# Edits to a nanobody against a stress responsive A/B barrel protein

The target was a stress responsive A/B barrel domain protein from Pacificibacter, and the sequence may represent just one domain of it. Its site was mostly helical, with a hydrophobic patch beside an acidic side chain.

Target sequence: MIIHSVYCAIRAETEQKKIDAVFAKLEKLVTVCDGLLSFQTGPNIDLEHKSQKFTHGFVMKFDSQSALEAYAVHPDHIAAGGDLVAICEGGGDGIMVFDLAV

Starting nanobody (VHH): QVQLQESGGGLVQAGGSLRLSCAASGTLDFLYFMGWYRQAPGKERELVAGIFSSGKLLYADSVKGRFTISRDNAKNTVYLQMNSLKPEDTAVYYCAVVLRASPGSAILIQYWGQGTQVTVSS

Modelled complex:
Amino acid sequence: MIIHSVYCAIRAETEQKKIDAVFAKLEKLVTVCDGLLSFQTGPNIDLEHKSQKFTHGFVMKFDSQSALEAYAVHPDHIAAGGDLVAICEGGGDGIMVFDLAV
Amino acid sequence: QVQLQESGGGLVQAGGSLRLSCAASGTLDFLYFMGWYRQAPGKERELVAGIFSSGKLLYADSVKGRFTISRDNAKNTVYLQMNSLKPEDTAVYYCAVVLRASPGSAILIQYWGQGTQVTVSS
């Protein structure tokens, strides 16, 4: 089981409608990527004030490392990832990823 | 720009074999993945098999044990040996190359071949 956690520094002026569209593309990947079991996202309430620049994020669960690897090169993921990078402060530098084998 | 030249498709009876090849040329800096995808009529394009730049292999579950991916690094060419073919393998097979935009970049760039038809008759 792989827990794929992604945190992103979305630019403050980005319209909520645009943010929602990117996250909807990411959520749709659950229906097209084999072994992608779930997608979860929600408001960053940042109770301890330790999120730094990372304002948004999501968590995906994969049944295997092979499923995560297939996801990485899936055309719909590459497109959605590009859209996410385009709204992040510093582009790819605004994205932090943890892949935890559990 | 990247150019992809596919070959080896055709008509074959169930249980038969085909070998696809895809030669990549042009600017291949920061190559991340080379592989094959397929699309049957009315279906979305799906991964079949490929090779990461690390040498790690990736197969769809539906083709494991029947298909073998290999690569000739000197020619930037990948081969897909397809054995024990089934009517369900009938599709257009597309070669794809994925590059990183720069070293360590999260930005990926994907290029597609024109596709080659594989038809497996019962």
């Amino acid at each position: 089981m792989i827990i794929h956690s992604v945190y992103c520094a979305i630019r403050a002026e980005t319209e909520q409608k645009k943010i929602d569209a990117v996250f909807a593309k990411l959520e749709k990947l659950v229906t097209v990527c084999d072994g992608l079991l779930s997608f979860q996202t929600g408001p960053n309430i940042d109770l301890e004030h330790k999120s730094q620049k990372f304002t948004h994020g999501f968590v995906m669960k994969f049944d295997s490392q092979s499923a995560l690897e297939a996801y990485a090169v899936h055309p719909d993921h590459i497109a959605a990832g590009g859209d996410l990078v385009a709204i992040c402060e510093g582009g790819g530098d605004g994205i932090m990823v943890f892949d935890l084998a559990v | 720009q990247v150019q992809l030249q596919e070959s080896g498709g055709g008509l074959v009876q169930a249980g038969g074999s085909l070998r696809l090849s895809c030669a990549a040329s042009g600017t291949l800096d920061f190559l991340y993945f080379m592989g094959w995808y397929r699309q049957a009529p009315g279906k979305e394009r799906e991964l079949v098999a490929g090779i990461f730049s690390s040498g790690k292999l990736l197969y769809a579950d539906s083709v494991k044990g029947r298909f073998t991916i290999s690569r000739d690094n000197a020619k930037n060419t990948v081969y897909l040996q397809m054995n024990s073919l089934k009517p369900e393998d009938t599709a257009v097979y597309y070669c794809a190359v994925v590059l990183r935009a720069s070293p360590g970049s999260a930005i990926l760039i994907q290029y597609w071949g024109q596709g080659t038809q594989v038809t497996v008759s019962s």

Numbering runs sequentially along each chain, without an antibody scheme. All structures and outcomes here were computed, and none was checked by experiment.

In the starting model, the nanobody's CDR1 and CDR2 gathered around target V73, and CDR2 also met E69 and A70. CDR3 lay across target P75, I78 and V85, while several framework residues joined in. Every edit was made in the nanobody, and each mutant was compared with the parent, the best design up to that point.

## F33I

Changing CDR1 residue F33 to isoleucine gave a large predicted loss. The phenylalanine had rested against target V73, and the mutant could not be docked reliably. A shorter, beta-branched side chain probably made a poor substitute for the broad ring.

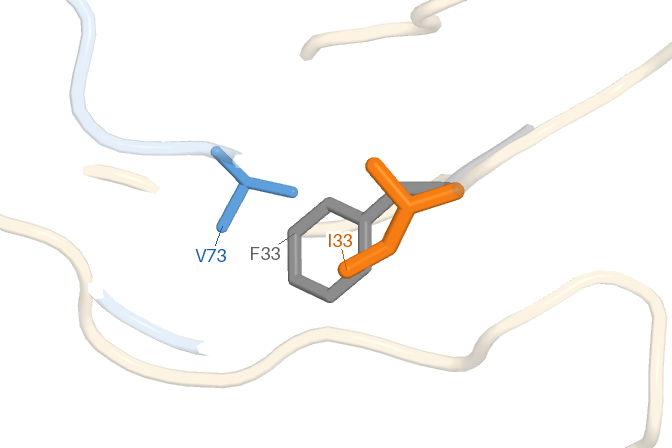
F33I beside target V73, with the old side chain gray, the new one orange and target residues blue. These views use one predicted model apiece and draw its polar contacts as dashes; the discussion ignores those that don't recur across predictions.

## F33L and K56E

F33L in CDR1, paired with K56E in CDR2, came out behind in the prediction. No dependable pose emerged. The parent's F33 had covered target V73, and K56 had formed a salt bridge with target E69. A glutamate there would be expected to repel E69, although either edit could have caused the loss.

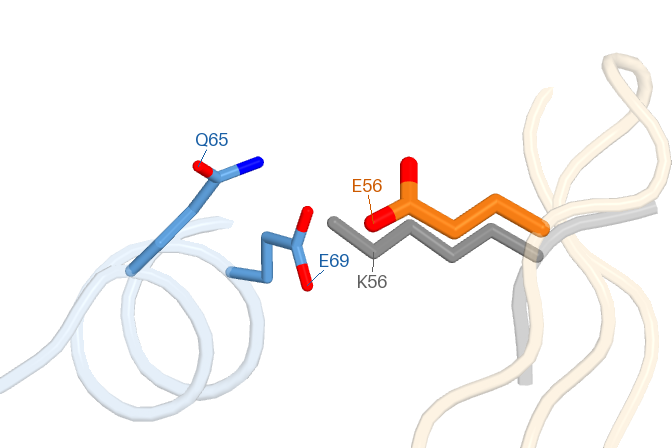
K56E with target Q65 and E69.

## K56Y

Predicted affinity decreased with K56Y alone, and the binding mode became uncertain. Tyrosine could in principle lie against target E69 as lysine had, but it could not supply a positive charge. This suggested that the salt bridge mattered.

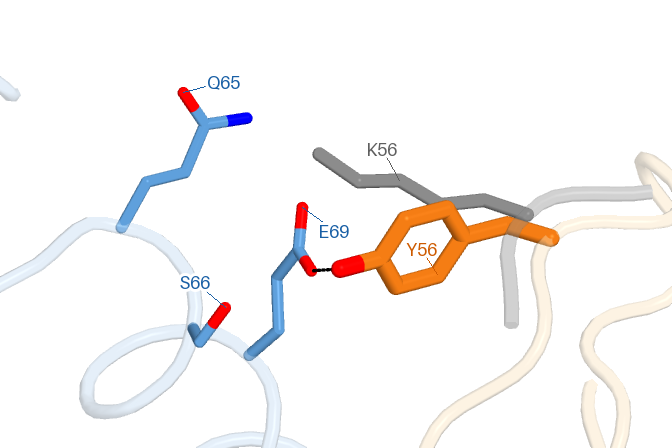
K56Y with target Q65, S66 and E69.

## Q110L

The CDR3 edit Q110L was predicted to stabilize the complex, and this mutant became the parent. Glutamine and leucine both sat against target P75 and I78. Neither of those side chains can hydrogen bond to an amide, so a hydrocarbon was probably the better match for the same surface.

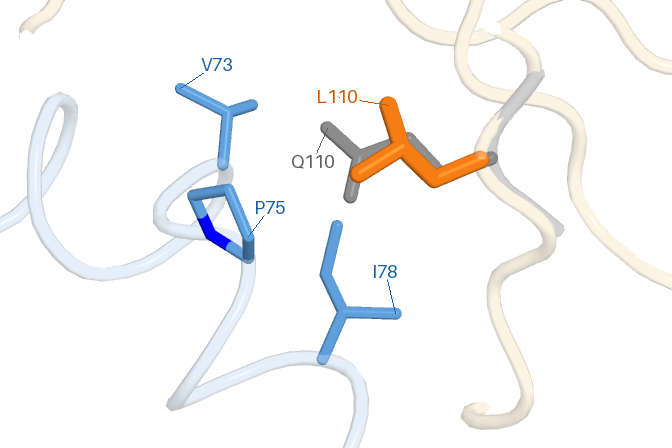
Q110L with target V73, P75 and I78.

## F33T

Threonine in place of F33 was expected to reduce affinity sharply. The modelling found no convincing placement for the mutant. Being small and partly polar, threonine presumably offered target V73 little of the cover that the ring had provided.

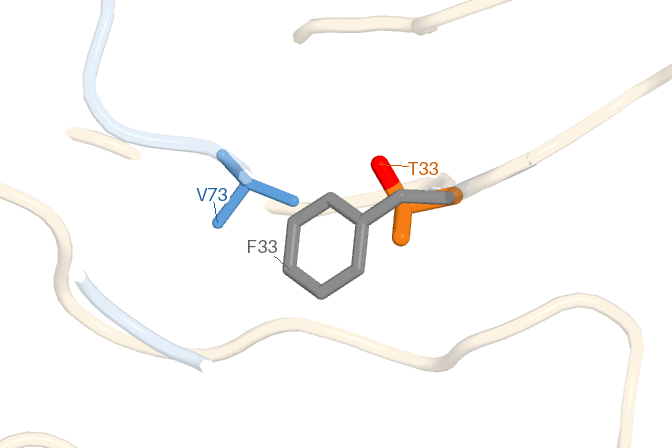
F33T beside target V73.

## L108I

L108I, in CDR3, led to a predicted loss. Both isomers contacted target I78, so the contacts did not explain the difference. Moving the branch closer to the backbone may have worsened the fit or strained the loop.

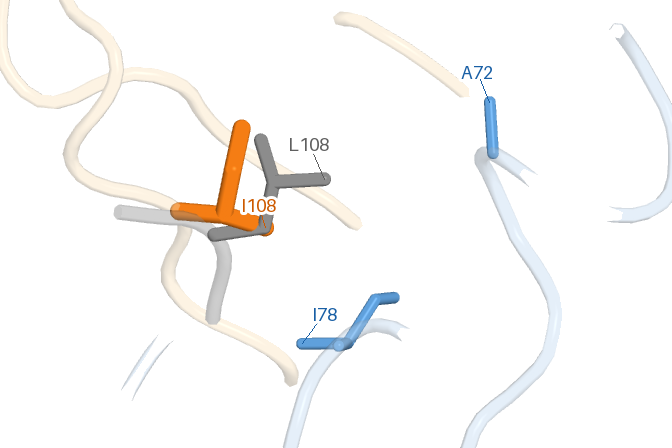
L108I with target A72 and I78.

## A106Y

The CDR3 edit A106Y left predicted affinity about the same, and alanine was kept. It had only grazed target V85 and G92, whereas tyrosine reached target V97. The extra bulk was accommodated without apparent benefit.

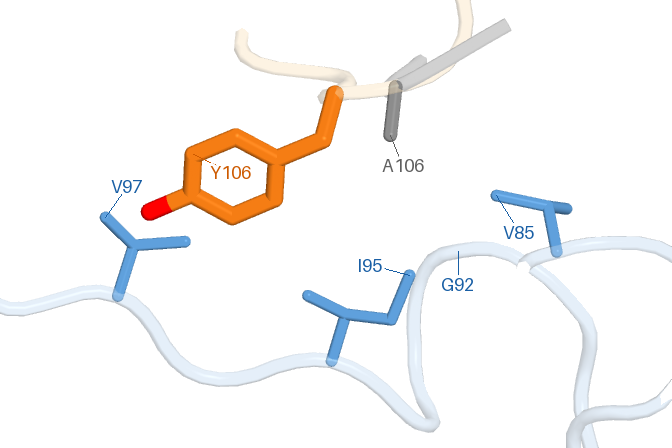
A106Y with target V85, G92, I95 and V97.

## L58V

Shortening CDR2 residue L58 to valine was predicted to destabilize the complex. Leucine had lain against target E69 and A70, but valine merely brushed A70. The position seemed to need the longer reach.

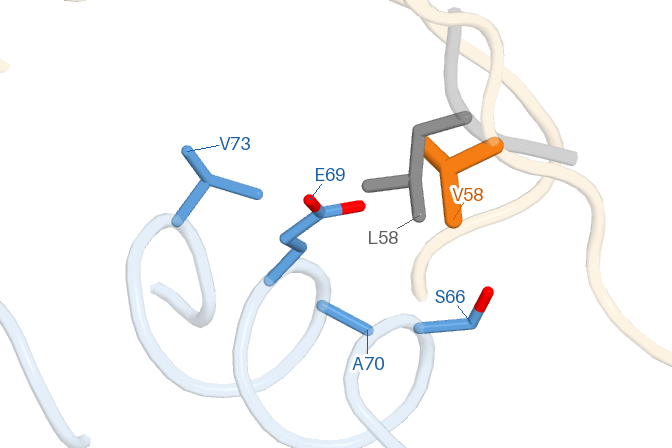
L58V with target S66, E69, A70 and V73.

## F33L and L108M

Together, F33L and L108M came out behind in the prediction. L33 still met target V73 and M108 still met target I78, but the nanobody's F52 lost its contact with V73. The packing around that valine may have loosened, though the two edits could not be judged separately.

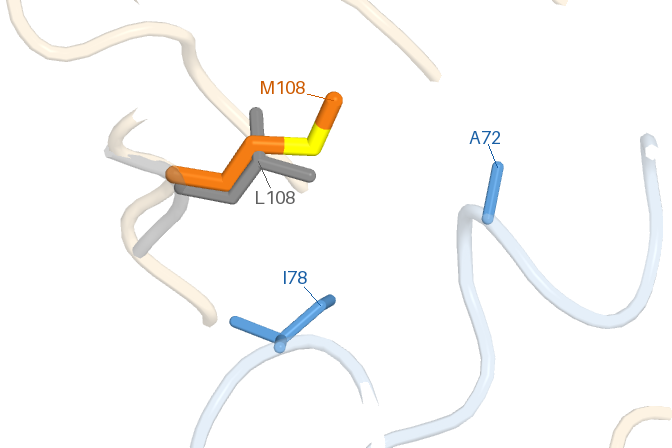
L108M with target A72 and I78.

## I107L

Predicted affinity increased with the CDR3 edit I107L, which joined Q110L in the parent. The side chain contacted target V85 both before and after. With size and hydrophobicity unchanged, the likely explanation was that leucine's shape better suited the helix surface or the loop.

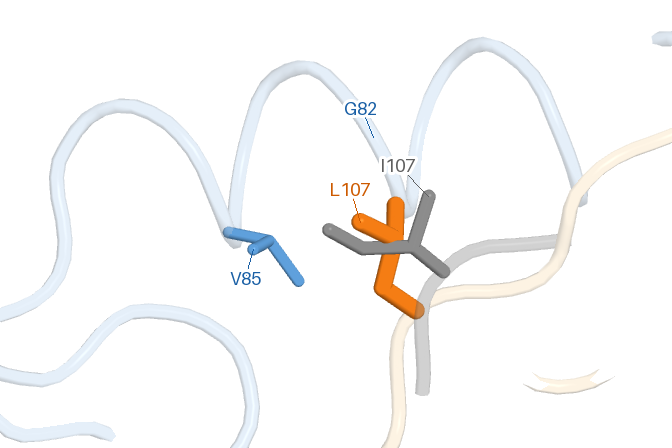
I107L with target G82 and V85.

## F33I in the L107, L110 background

On this parent, F33I was predicted to destabilize the complex severely. This time there was a pose to inspect, and isoleucine still touched target V73. However, the nanobody's F52 came away from V73, and its L58 from target A70. The ring at 33 may therefore have helped to seat CDR2 as well.

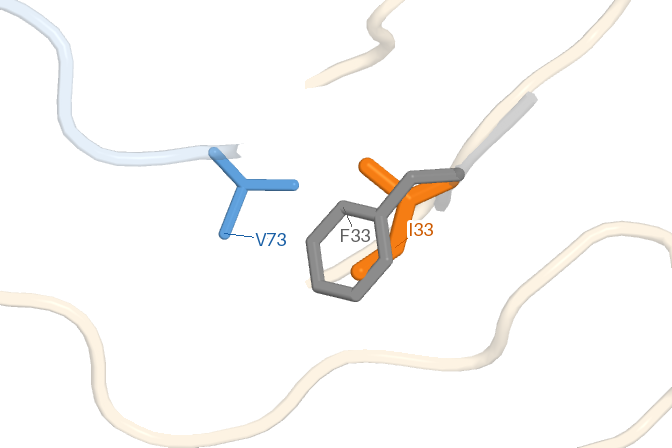
F33I next to target V73.

## Y32F and V98I

Combining Y32F in CDR1 with V98I in CDR3 produced a predicted gain, and both were carried forward. Y32 had leaned on target V73, while F32 only skimmed A72 and V73. I98 kept valine's contact with target I78 and extended to V73, which framework L47 now also met. Fuller burial of V73 was a plausible cause, but neither edit was tried alone.

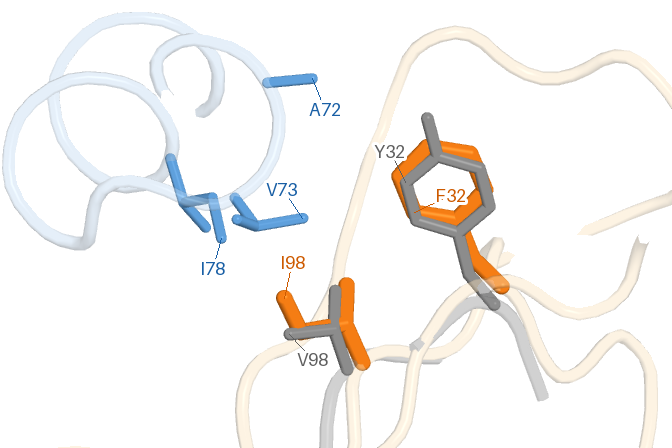
V98I and Y32F with target A72, V73 and I78.

## F52Y

Predicted affinity fell steeply with F52Y in CDR2. Tyrosine retained phenylalanine's contacts with target E69 and V73 and even added a hydrogen bond to the E69 backbone, so the contacts alone did not account for the result. Desolvating the hydroxyl, or making room for it, may have cost more than the bond returned.

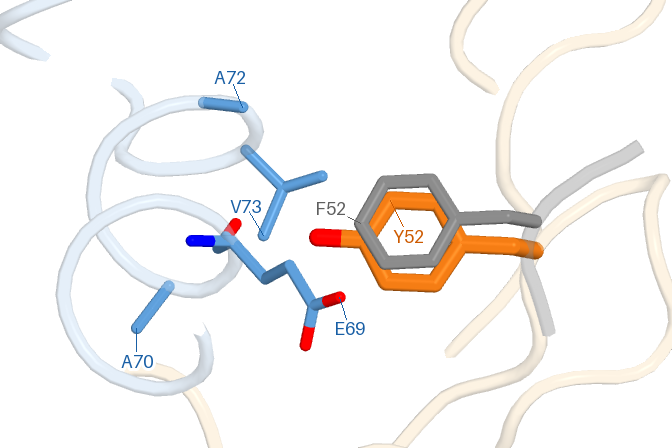
F52Y with target E69, A70, A72 and V73.

## F33V

F33V came out far behind in the prediction. Valine remained in contact with target V73, as phenylalanine had been. As with isoleucine, simply touching V73 seemed insufficient without the ring's size and flat face.

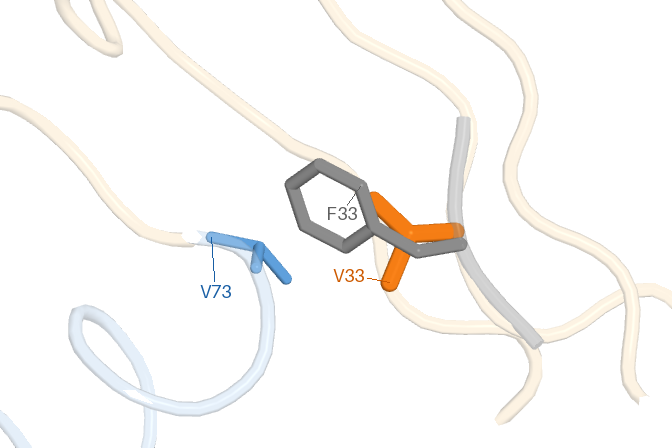
F33V beside target V73.

## F32Y and L110P

The reversion F32Y, combined with L110P, was expected to reduce affinity greatly. Y32 settled more closely against target A72 and V73, and nanobody A106 reached target V97. Proline, however, kept only target I78 and gave up P75. Elsewhere, nanobody L47, L58 and I98 parted from target V73, E69 and I78, respectively. Proline may have distorted CDR3, although its effect was not isolated.

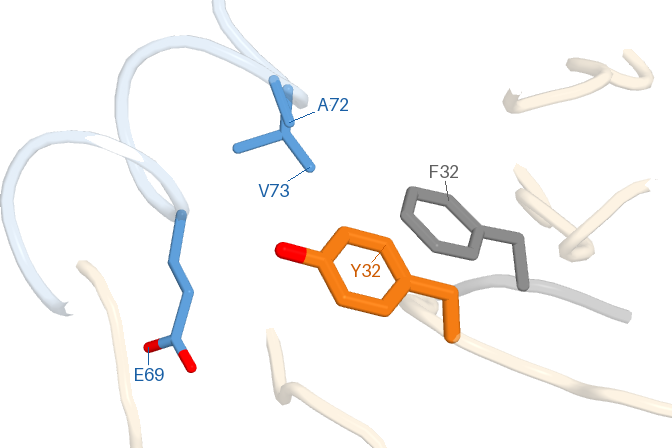
F32Y with target E69, A72 and V73.

## L58I and L108S

The double mutant L58I and L108S showed a predicted loss. I58 still met target E69 and A70, and S108 still met target I78, so the contacts gave no clear reason. A small polar serine would be a poor partner for I78, but the altered branching at 58 could also have contributed.

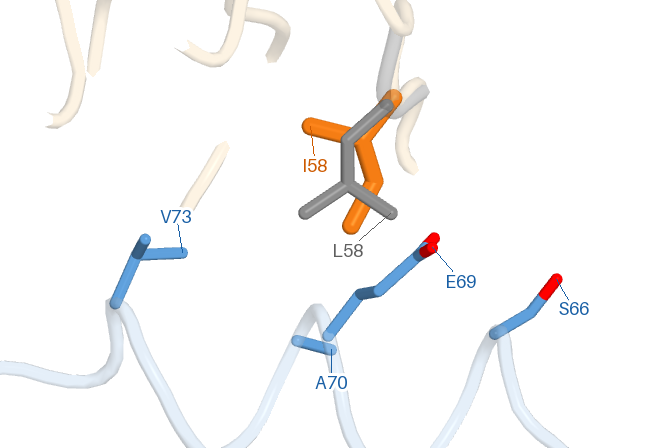
L58I with target S66, E69, A70 and V73.

## L110A

Trimming L110 to alanine caused a large decrease in predicted affinity. Alanine stayed against target I78 but no longer reached P75. Nanobody L47, L58 and A106 also lost touch with target V73, E69 and I95, respectively. Leucine's bulk thus appeared to steady the interface well beyond its own neighbours.

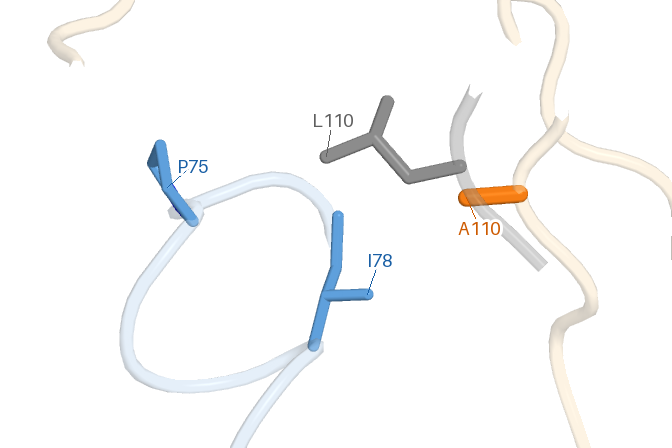
L110A with target P75 and I78.

## F33D

F33D brought a heavy predicted loss, and no trustworthy pose was obtained. Aspartate removed the ring that had covered target V73 and put a charge in its place, which would probably be costly to bury against a valine.

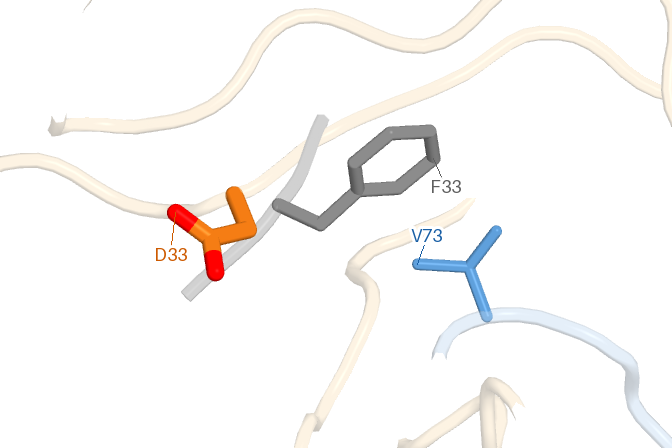
F33D beside target V73, with the mutant superimposed on the parent's pose.

## The final design

The best design carried Y32F, V98I, I107L and Q110L. It came out far ahead of the starting nanobody in the prediction, with a confidently modelled interface.

Final sequence: QVQLQESGGGLVQAGGSLRLSCAASGTLDFLFFMGWYRQAPGKERELVAGIFSSGKLLYADSVKGRFTISRDNAKNTVYLQMNSLKPEDTAVYYCAVILRASPGSALLILYWGQGTQVTVSS

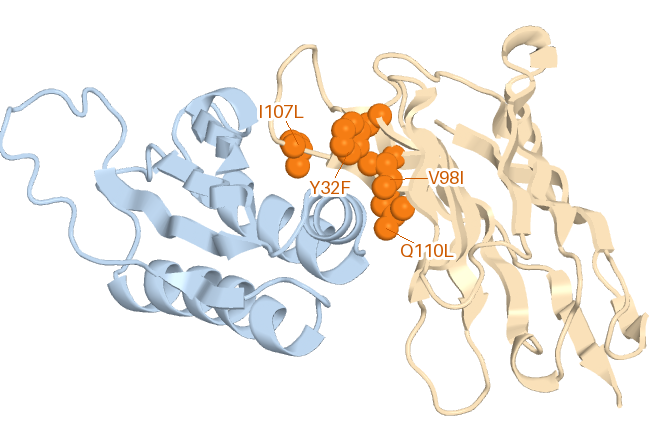
The whole final complex, with the target pale blue, the nanobody pale orange and side chains that differ from the start as orange spheres.

## What this target wants from a binder

The predictions favored close hydrophobic packing around target V73, with phenylalanine at nanobody positions 33 and 52. Every mutant that replaced F33 fell behind, and even an added hydroxyl at 52 was costly despite its hydrogen bond. I98, spanning target V73 and I78, was favored together with F32.

Along CDR3, the predictions favored leucine at 107 against target V85, at 108 against I78, and at 110 against P75 and I78. Shape mattered here, since leucine outperformed isoleucine at both 107 and 108. Position 106 tolerated tyrosine but gained nothing from it.

Target E69 was best served in the models by a positive charge at nanobody position 56, with L58 lying across E69 and A70. In the framework, Y37 hydrogen bonded to the backbone of target V73, L47 met V73, and Y37 and W112 flanked P75, though none of these was varied.

The predictions argued against small, polar or beta-branched residues at 33, removing the charge at 56, shortening 58 or 110, and adding polar groups where the binder faced the target's hydrophobic patch.